# Substitutions in a nanobody designed against a Paraburkholderia DUF1036 protein

Target, a DUF1036 domain-containing protein from Paraburkholderia (possibly a single domain of it): MTINQKVSTMTAVLMGVLLAPLPVWSQPCKLVEMKVTGQTARAKNVSIDLGEASPADPSSPVVYQGPPRIRVGSGATCTASSDVSLIEGKQWLARDKVYISTFSGSENVVFAVDARTCRTVWKSPVFEGESARYRNGALIMDKKRVRLDKACLPVR

Starting nanobody (VHH, 125 residues): EVQLVESGGGLVEAGGSLRLSCVASGLPSSVYSMAWFRQVPGQEREFVSHILLSGSWTYYADSVKGRFTISRDNAKNAMYLQMNELKPDDTAVYYCAALRGDLRGFLRASAYDFWGQGTQVTVSS

Predicted starting complex, target first:
């Protein structure tokens, strides 16, 4: 029995088995950066109205008042908590959650919000400096790296 | 030289109204927003309200939201604060301030480069 026959047999068996979809819980969480046009952030079938935007100016980032209003597909719009306000920096989609960067003065807070219910499911500690970034599978907040679990929530 | 001149302060009974004015002159082109702060002796300046020089994108501290209205008259280089339903806790010196650059600093007094002299508001019970 040659290696080529073994590989062909296993490939045929694996092809038949791999026609079944992989379970969602077996895949790592990845944040998808949302694209902002006007005051609307979008990724996949999720849209967020971030609230009134400040005018564009080269000397200042655009700031959105919030609270965000979130819609999934053709579903109803929900409104996040009023605490999810003063939005600046990046927004991400993570399966059924959106990650929203907020600030107050020099302080930042990131919120994870359920996209269908608009309920806050996680809130970062306060951190200073730059708004959050996502790099190499981790959320970066003031030099701290936070990995995400299979439910797209921070691992402790 | 940048000058911000407040006026319209005074003594008013609780539930009353006042309108503050701030006339600006000499603002550099890098200024694109202004704010009202207030201060009680022995305390730090507290944010009250903020507006872009365009007259849009207004923001209010929770303690004054629904009672105070900020506005601008661009032709006069003036900013106004209409204060309704005044409470004794609104008693303070009110300051006009102008912000250069990064809008992220608009809630913090330390970010503002230009300040007026202040106008006293006293709300009696």

The site comprises the target's Glu52–Gln65 stretch, a patch around Leu86 and Glu88, and the Phe103–Asn108 segment. The nanobody's CDR2 lies against the first of these and reaches Leu86, CDR3 touches all three, and CDR1 meets target Asp57. Residues are numbered sequentially along each chain, without an antibody numbering scheme.

All structures and binding effects described here are computed, and would need to be confirmed by experiment. Each variant is made from, and compared with, the current lead, which is initially the starting nanobody.

## The CDR1 edge

Y32D leaves predicted affinity essentially unchanged. Binder Tyr32 rests against target Asp57, whereas the shorter, negatively charged Asp32 makes no consistent contact. Binder Trp57 also loses its contact with target Ala53, and binder Leu103 its backbone hydrogen bond to target Ser60. The contacts do not explain why these losses carry no apparent cost. The starting nanobody remains the current lead.

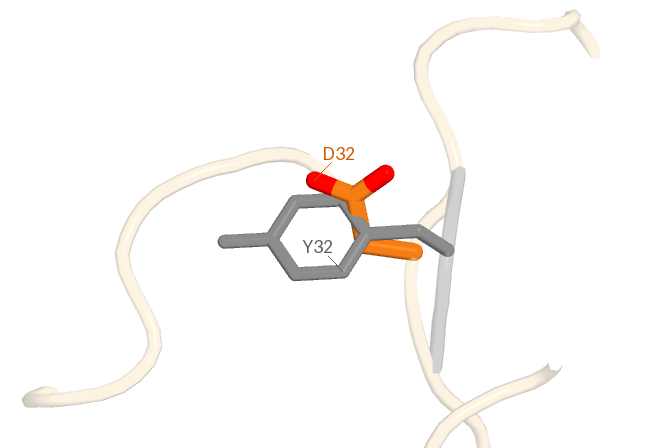
Y32D, with the old side chain in gray and the new one in orange; no target residue, otherwise shown in blue, is close enough to be drawn. Here and below, any dashes link polar atoms that lie close in one sampled model; the text counts only contacts that most of the models share.

## CDR3 across the site

With L107F, predicted affinity decreases. In the current lead, this CDR3 leucine sits against target Leu86 and Ser104. The variant cannot be placed on the target with confidence, so its new contacts are unknown. Phenylalanine keeps the position hydrophobic, but its rigid ring may be too bulky for the space.

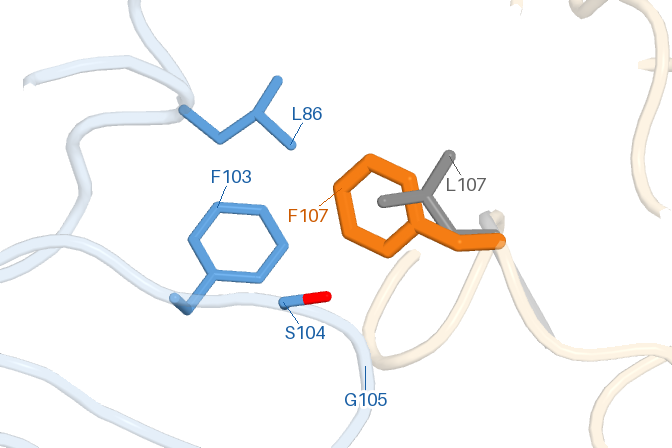
L107F laid onto the earlier pose, near target Leu86, Phe103, Ser104 and Gly105.

L103G gives a poorer predicted binder. Binder Leu103 lays its side chain on target Val63 and hydrogen-bonds through its backbone to target Ser60. Glycine removes the hydrophobic side chain and allows the loop more freedom. Either effect could account for the absence of a reliable binding pose.

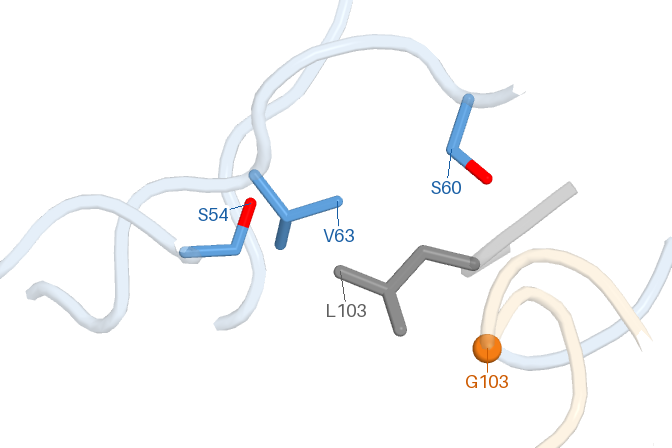
L103G, shown with target Ser54, Ser60 and Val63.

The pair Y32L and R104Y is inferior by the score, and its position on the target is uncertain. Besides replacing the Tyr32 that meets target Asp57, it removes a well-connected CDR3 residue. Binder Arg104 forms a salt bridge with target Glu88, hydrogen-bonds to Asn108, and lies against Pro61 and Phe103. Tyrosine could supply packing but not the positive charge. This is a plausible cause, although the two substitutions are not tested separately.

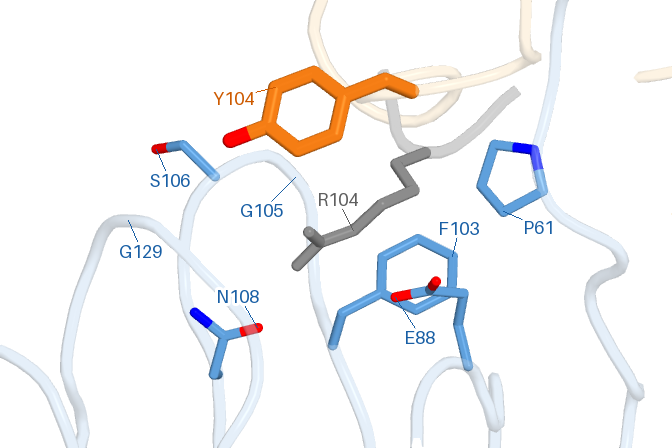
R104Y laid onto the earlier pose, among target residues including Pro61, Glu88, Phe103 and Asn108.

Predicted affinity decreases when G101L is combined with L103P. Binder Gly101 only grazes target Ser59 and Ser60, and leucine adds bulk to a loop that may need glycine's flexibility. Proline at 103 restricts the backbone and replaces the side chain that covers target Val63. No dependable pose emerges, and the loss cannot be assigned to either substitution alone.

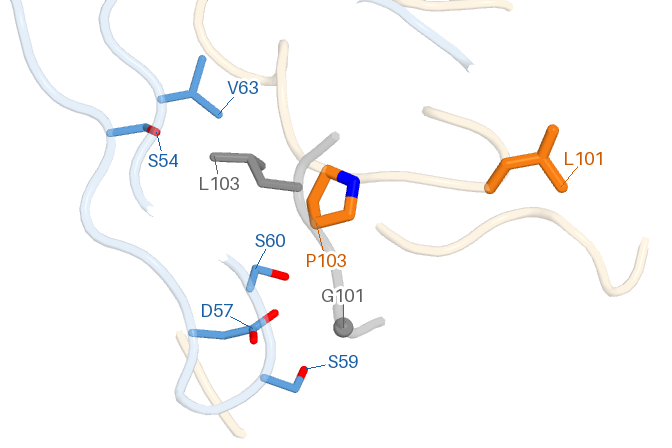
G101L and L103P, with target Ser54, Asp57, Ser59, Ser60 and Val63.

## The patch around target Leu86

F106V is a poorer predicted binder than the current lead. Binder Phe106 in CDR3 contacts two hydrophobic target residues, Leu86 and Phe103. Valine is also nonpolar, but it is short and branches close to the backbone, so it may not reach far enough into this patch. The modelled complex is too uncertain to show its contacts.

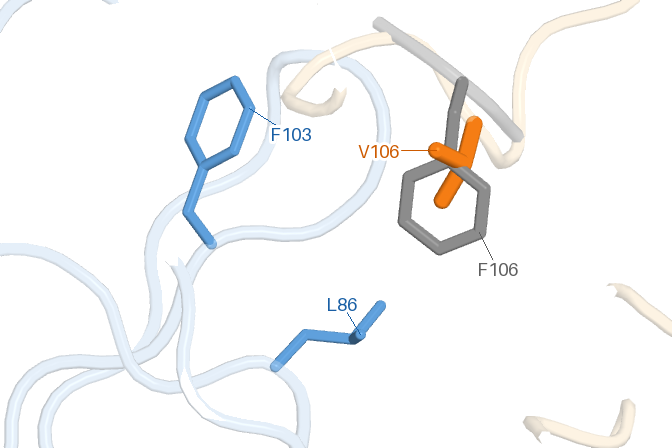
F106V beside target Leu86 and Phe103.

At the same position, F106Y also decreases predicted affinity and leaves the binding pose unresolved. Tyrosine retains the ring that meets target Leu86 and Phe103 and adds a hydroxyl at its tip. The extra length may crowd the patch, or the polar group may be buried without a hydrogen-bonding partner.

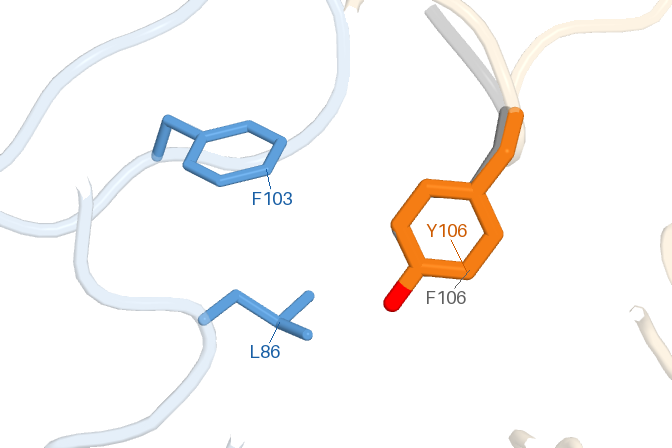
F106Y laid onto the earlier pose, next to target Leu86 and Phe103.

The CDR2 substitution Y59G is inferior by the score. Binder Tyr59 also contacts target Leu86, alongside the CDR3 residues at 106 and 107. Glycine takes away that aromatic surface and may destabilize the nanobody's own strand. No trustworthy pose is available to distinguish these explanations.

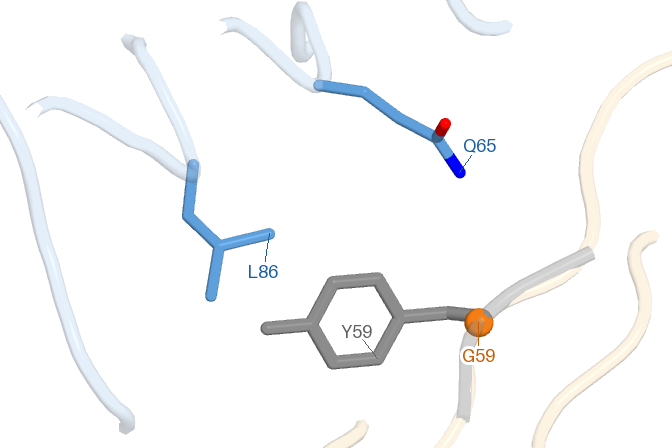
Y59G laid onto the earlier pose, with target Gln65 and Leu86.

## The Val63, Leu86 and Pro55 surfaces

Predicted affinity decreases with L103D, for which the docking arrangement is again uncertain. Aspartate has a branched shape like leucine's, but it would bring a negative charge to the spot where binder Leu103 covers target Val63. Stripping water from a carboxylate beside a nonpolar group is generally costly, which may explain the result. The starting nanobody is still the current lead.

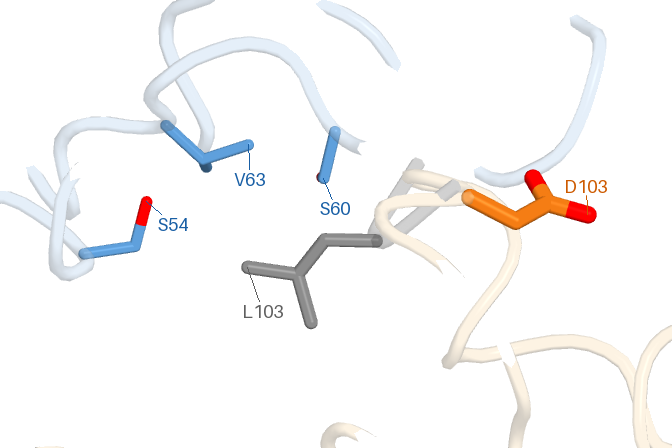
L103D laid onto the earlier pose, near target Ser54, Ser60 and Val63.

With F106L, predicted affinity increases substantially. Binder Leu106 keeps the contact with target Leu86, though the phenylalanine's contact with target Phe103 is not seen in this variant. Its neighbors gain polar interactions: binder Arg104 forms a backbone-to-backbone hydrogen bond with target Gly105, and binder Arg108 a salt bridge with target Glu107.

Leucine reaches farther than valine yet is smaller and more adaptable than phenylalanine or tyrosine. It may therefore fill the patch while letting CDR3 settle against the adjacent target segment. This variant becomes the current lead.

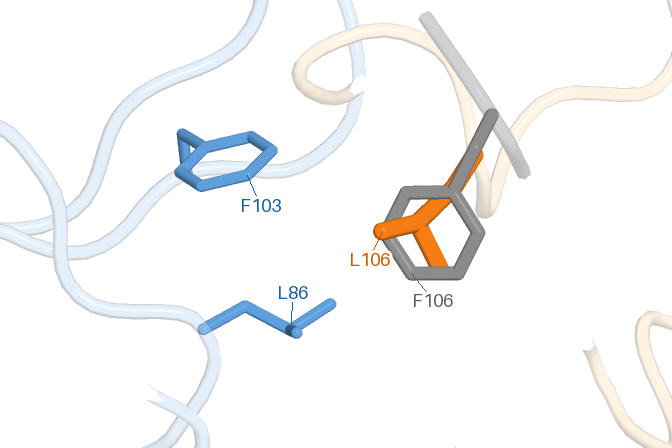
F106L, shown with target Leu86 and Phe103.

Adding L52I in CDR2 yields a better predicted binder. Both leucine and isoleucine rest on target Pro55, a nonpolar ring suited to an aliphatic partner. Elsewhere, binder Tyr32 gains a hydrogen bond to the Pro55 backbone, and binder Arg104 gains packing against target Glu88. Binder Tyr59 loses a contact with target Gln65, and the salt bridge from binder Arg108 to target Glu107 disappears.

Isoleucine's branching near the backbone may suit the strand or adjust the fit, but this mixed exchange of contacts gives no clear explanation. The current lead now carries L52I and F106L.

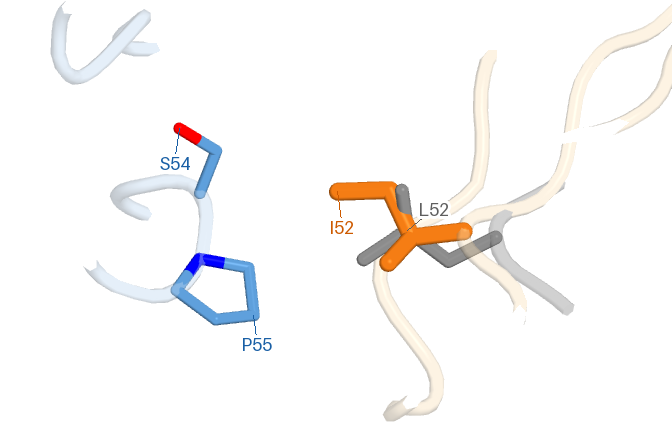
L52I beside target Ser54 and Pro55.

## CDR3 and CDR1, from the contact surface to the periphery

R100E decreases predicted affinity. Neither arginine nor glutamate at this CDR3 position touches the target consistently, so direct contacts do not account for the result. The charge reversal might be unfavorable near a site bearing several acidic residues, or it might alter the loop's conformation. Arg100 is retained.

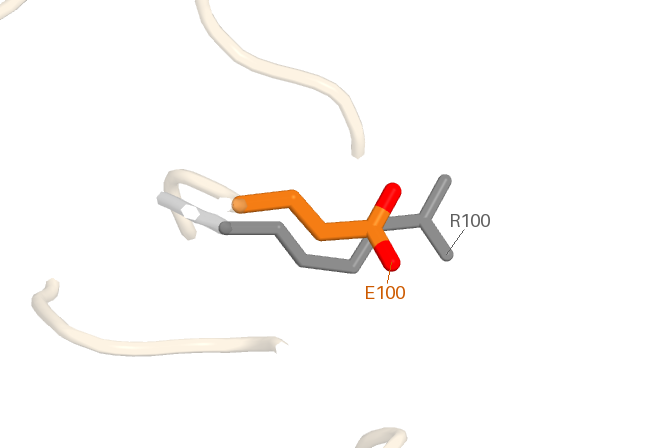
R100E, with no target residue close enough to be drawn.

L103S is markedly inferior by the score. The current lead still uses binder Leu103 to contact target Val63 and to hydrogen-bond with Ser60, whereas the serine variant has no well-defined pose. Serine can make the same backbone bonds but offers little nonpolar surface. Together with the glycine and aspartate results, this suggests that the leucine side chain itself matters.

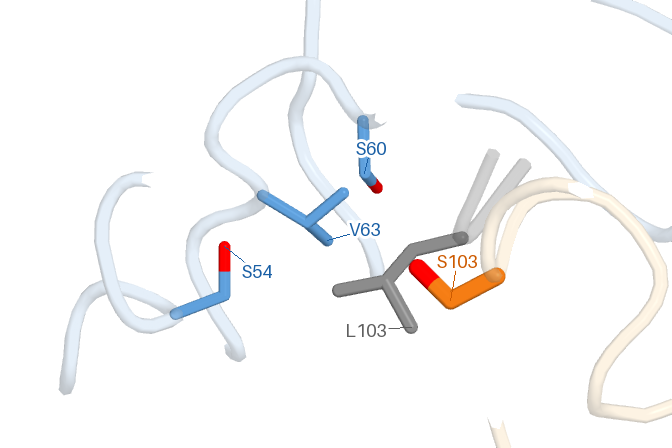
L103S near target Ser54, Ser60 and Val63.

Predicted affinity increases when L107V and S110E are introduced together in CDR3. Binder Val107 keeps the contact with target Leu86 but gives up the one with Ser104. Position 110 has no persistent target contact as either serine or glutamate.

Farther away, binder Trp57 gains a hydrogen bond to the backbone of target Ala53, binder Tyr59 regains target Gln65, and framework Asp62 hydrogen-bonds to target Ser82. A hydrogen bond from Tyr59 to target Ser85 is lost, as is the packing of binder Arg104 against target Glu88. A smaller residue at 107 may let the nanobody seat differently, consistent with the poorer result for phenylalanine, but neither substitution can be credited alone. Both join the current lead.

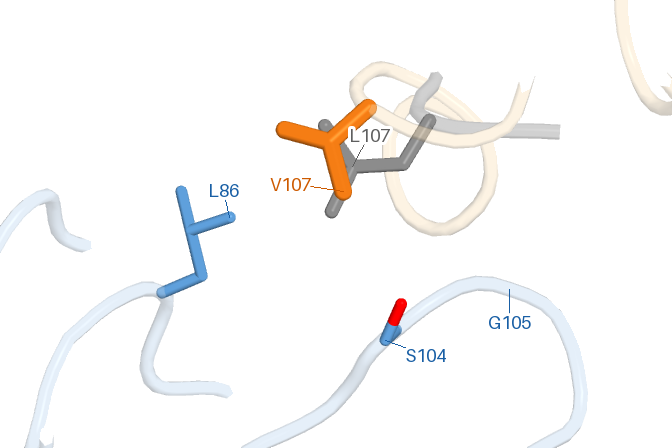
L107V, shown with target Leu86, Ser104 and Gly105.

Y32Q in CDR1 gives a much poorer predicted binder. In the current lead, Tyr32 only brushes target Asp57 and Ser59, and glutamine keeps just a marginal contact with Asp57. The larger changes are in CDR3. Binder Asp102 and Arg104 both lose target Pro61, and binder Leu103 loses its hydrogen bond to Ser60. Meanwhile, binder Val107 and Arg108 gain contacts with target Ser104 and Gly105, respectively.

Tyr32 may help position CDR3 in this lead. Because Y32D is neutral in the starting nanobody, any such role probably depends on the replacement or the surrounding sequence. The substitution is not kept.

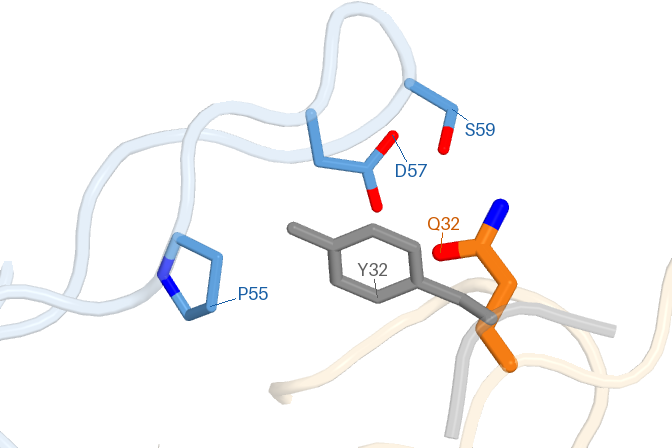
Y32Q near target Pro55, Asp57 and Ser59.

With L103R, predicted affinity decreases sharply, and no credible pose is obtained. Binder Leu103 in the current lead lies against target Ser60 and Val63 while keeping its backbone hydrogen bond to Ser60. Arginine has an aliphatic stem, but its length and charged tip probably fit poorly on this small surface. Leucine is retained.

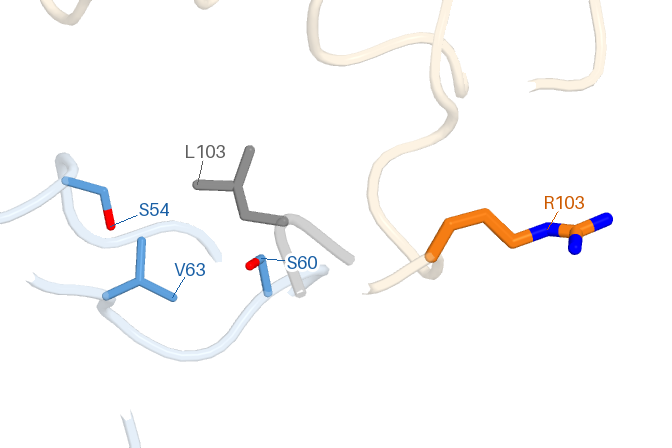
L103R laid onto the earlier pose, with target Ser54, Ser60 and Val63.

## The resulting interface

The best design carries L52I, F106L, L107V and S110E. It is a far better predicted binder than the starting nanobody, and its interface is modelled with confidence.

Its sequence is: EVQLVESGGGLVEAGGSLRLSCVASGLPSSVYSMAWFRQVPGQEREFVSHIILSGSWTYYADSVKGRFTISRDNAKNAMYLQMNELKPDDTAVYYCAALRGDLRGLVRAEAYDFWGQGTQVTVSS

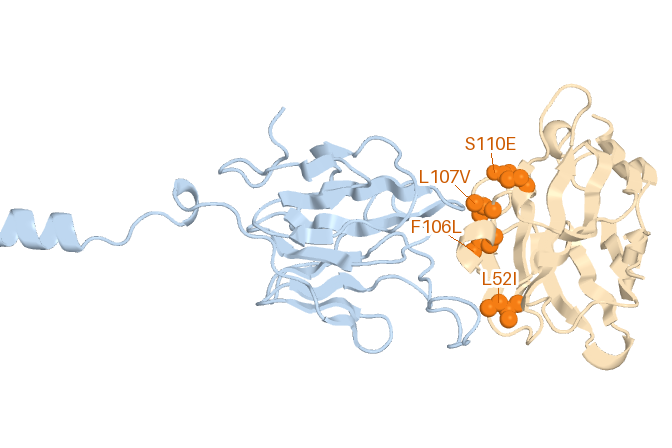
The whole complex, with the target in pale blue, the nanobody in pale orange and the side chains that differ from the start as orange spheres.

The predictions favor closely fitting aliphatic side chains on this target's hydrophobic surfaces. Target Leu86 is met by binder Tyr59, Leu106 and Val107, and in this design Leu106 also reaches target Phe103. Leucine is preferred at 106 over valine and both aromatics tested, while valine at 107 is supported only in combination with Glu110. Target Pro55 favors isoleucine over leucine at binder position 52. The surface at target Ser60 and Val63 favors leucine at 103 over every replacement tried.

Polar contacts surround this packing. Binder Arg104 pairs with target Glu88 and hydrogen-bonds to Asn108 and the backbone of Gly105 and Glu107. Binder Arg108 engages target Ser104 and again forms a salt bridge with Glu107. In CDR2, Trp57 covers target Glu52–Pro55, Val63 and Gln65, and the Thr58 backbone bonds to Gln65. These roles rest mainly on the modelled structure, since none of these four binder residues is varied alone.

The predictions disfavor small, polar or charged residues at binder position 103, aromatic bulk at 106 and 107, and glycine at 59. They also argue against glutamine at 32 and glutamate at 100, even though those positions make little or no direct contact with the target.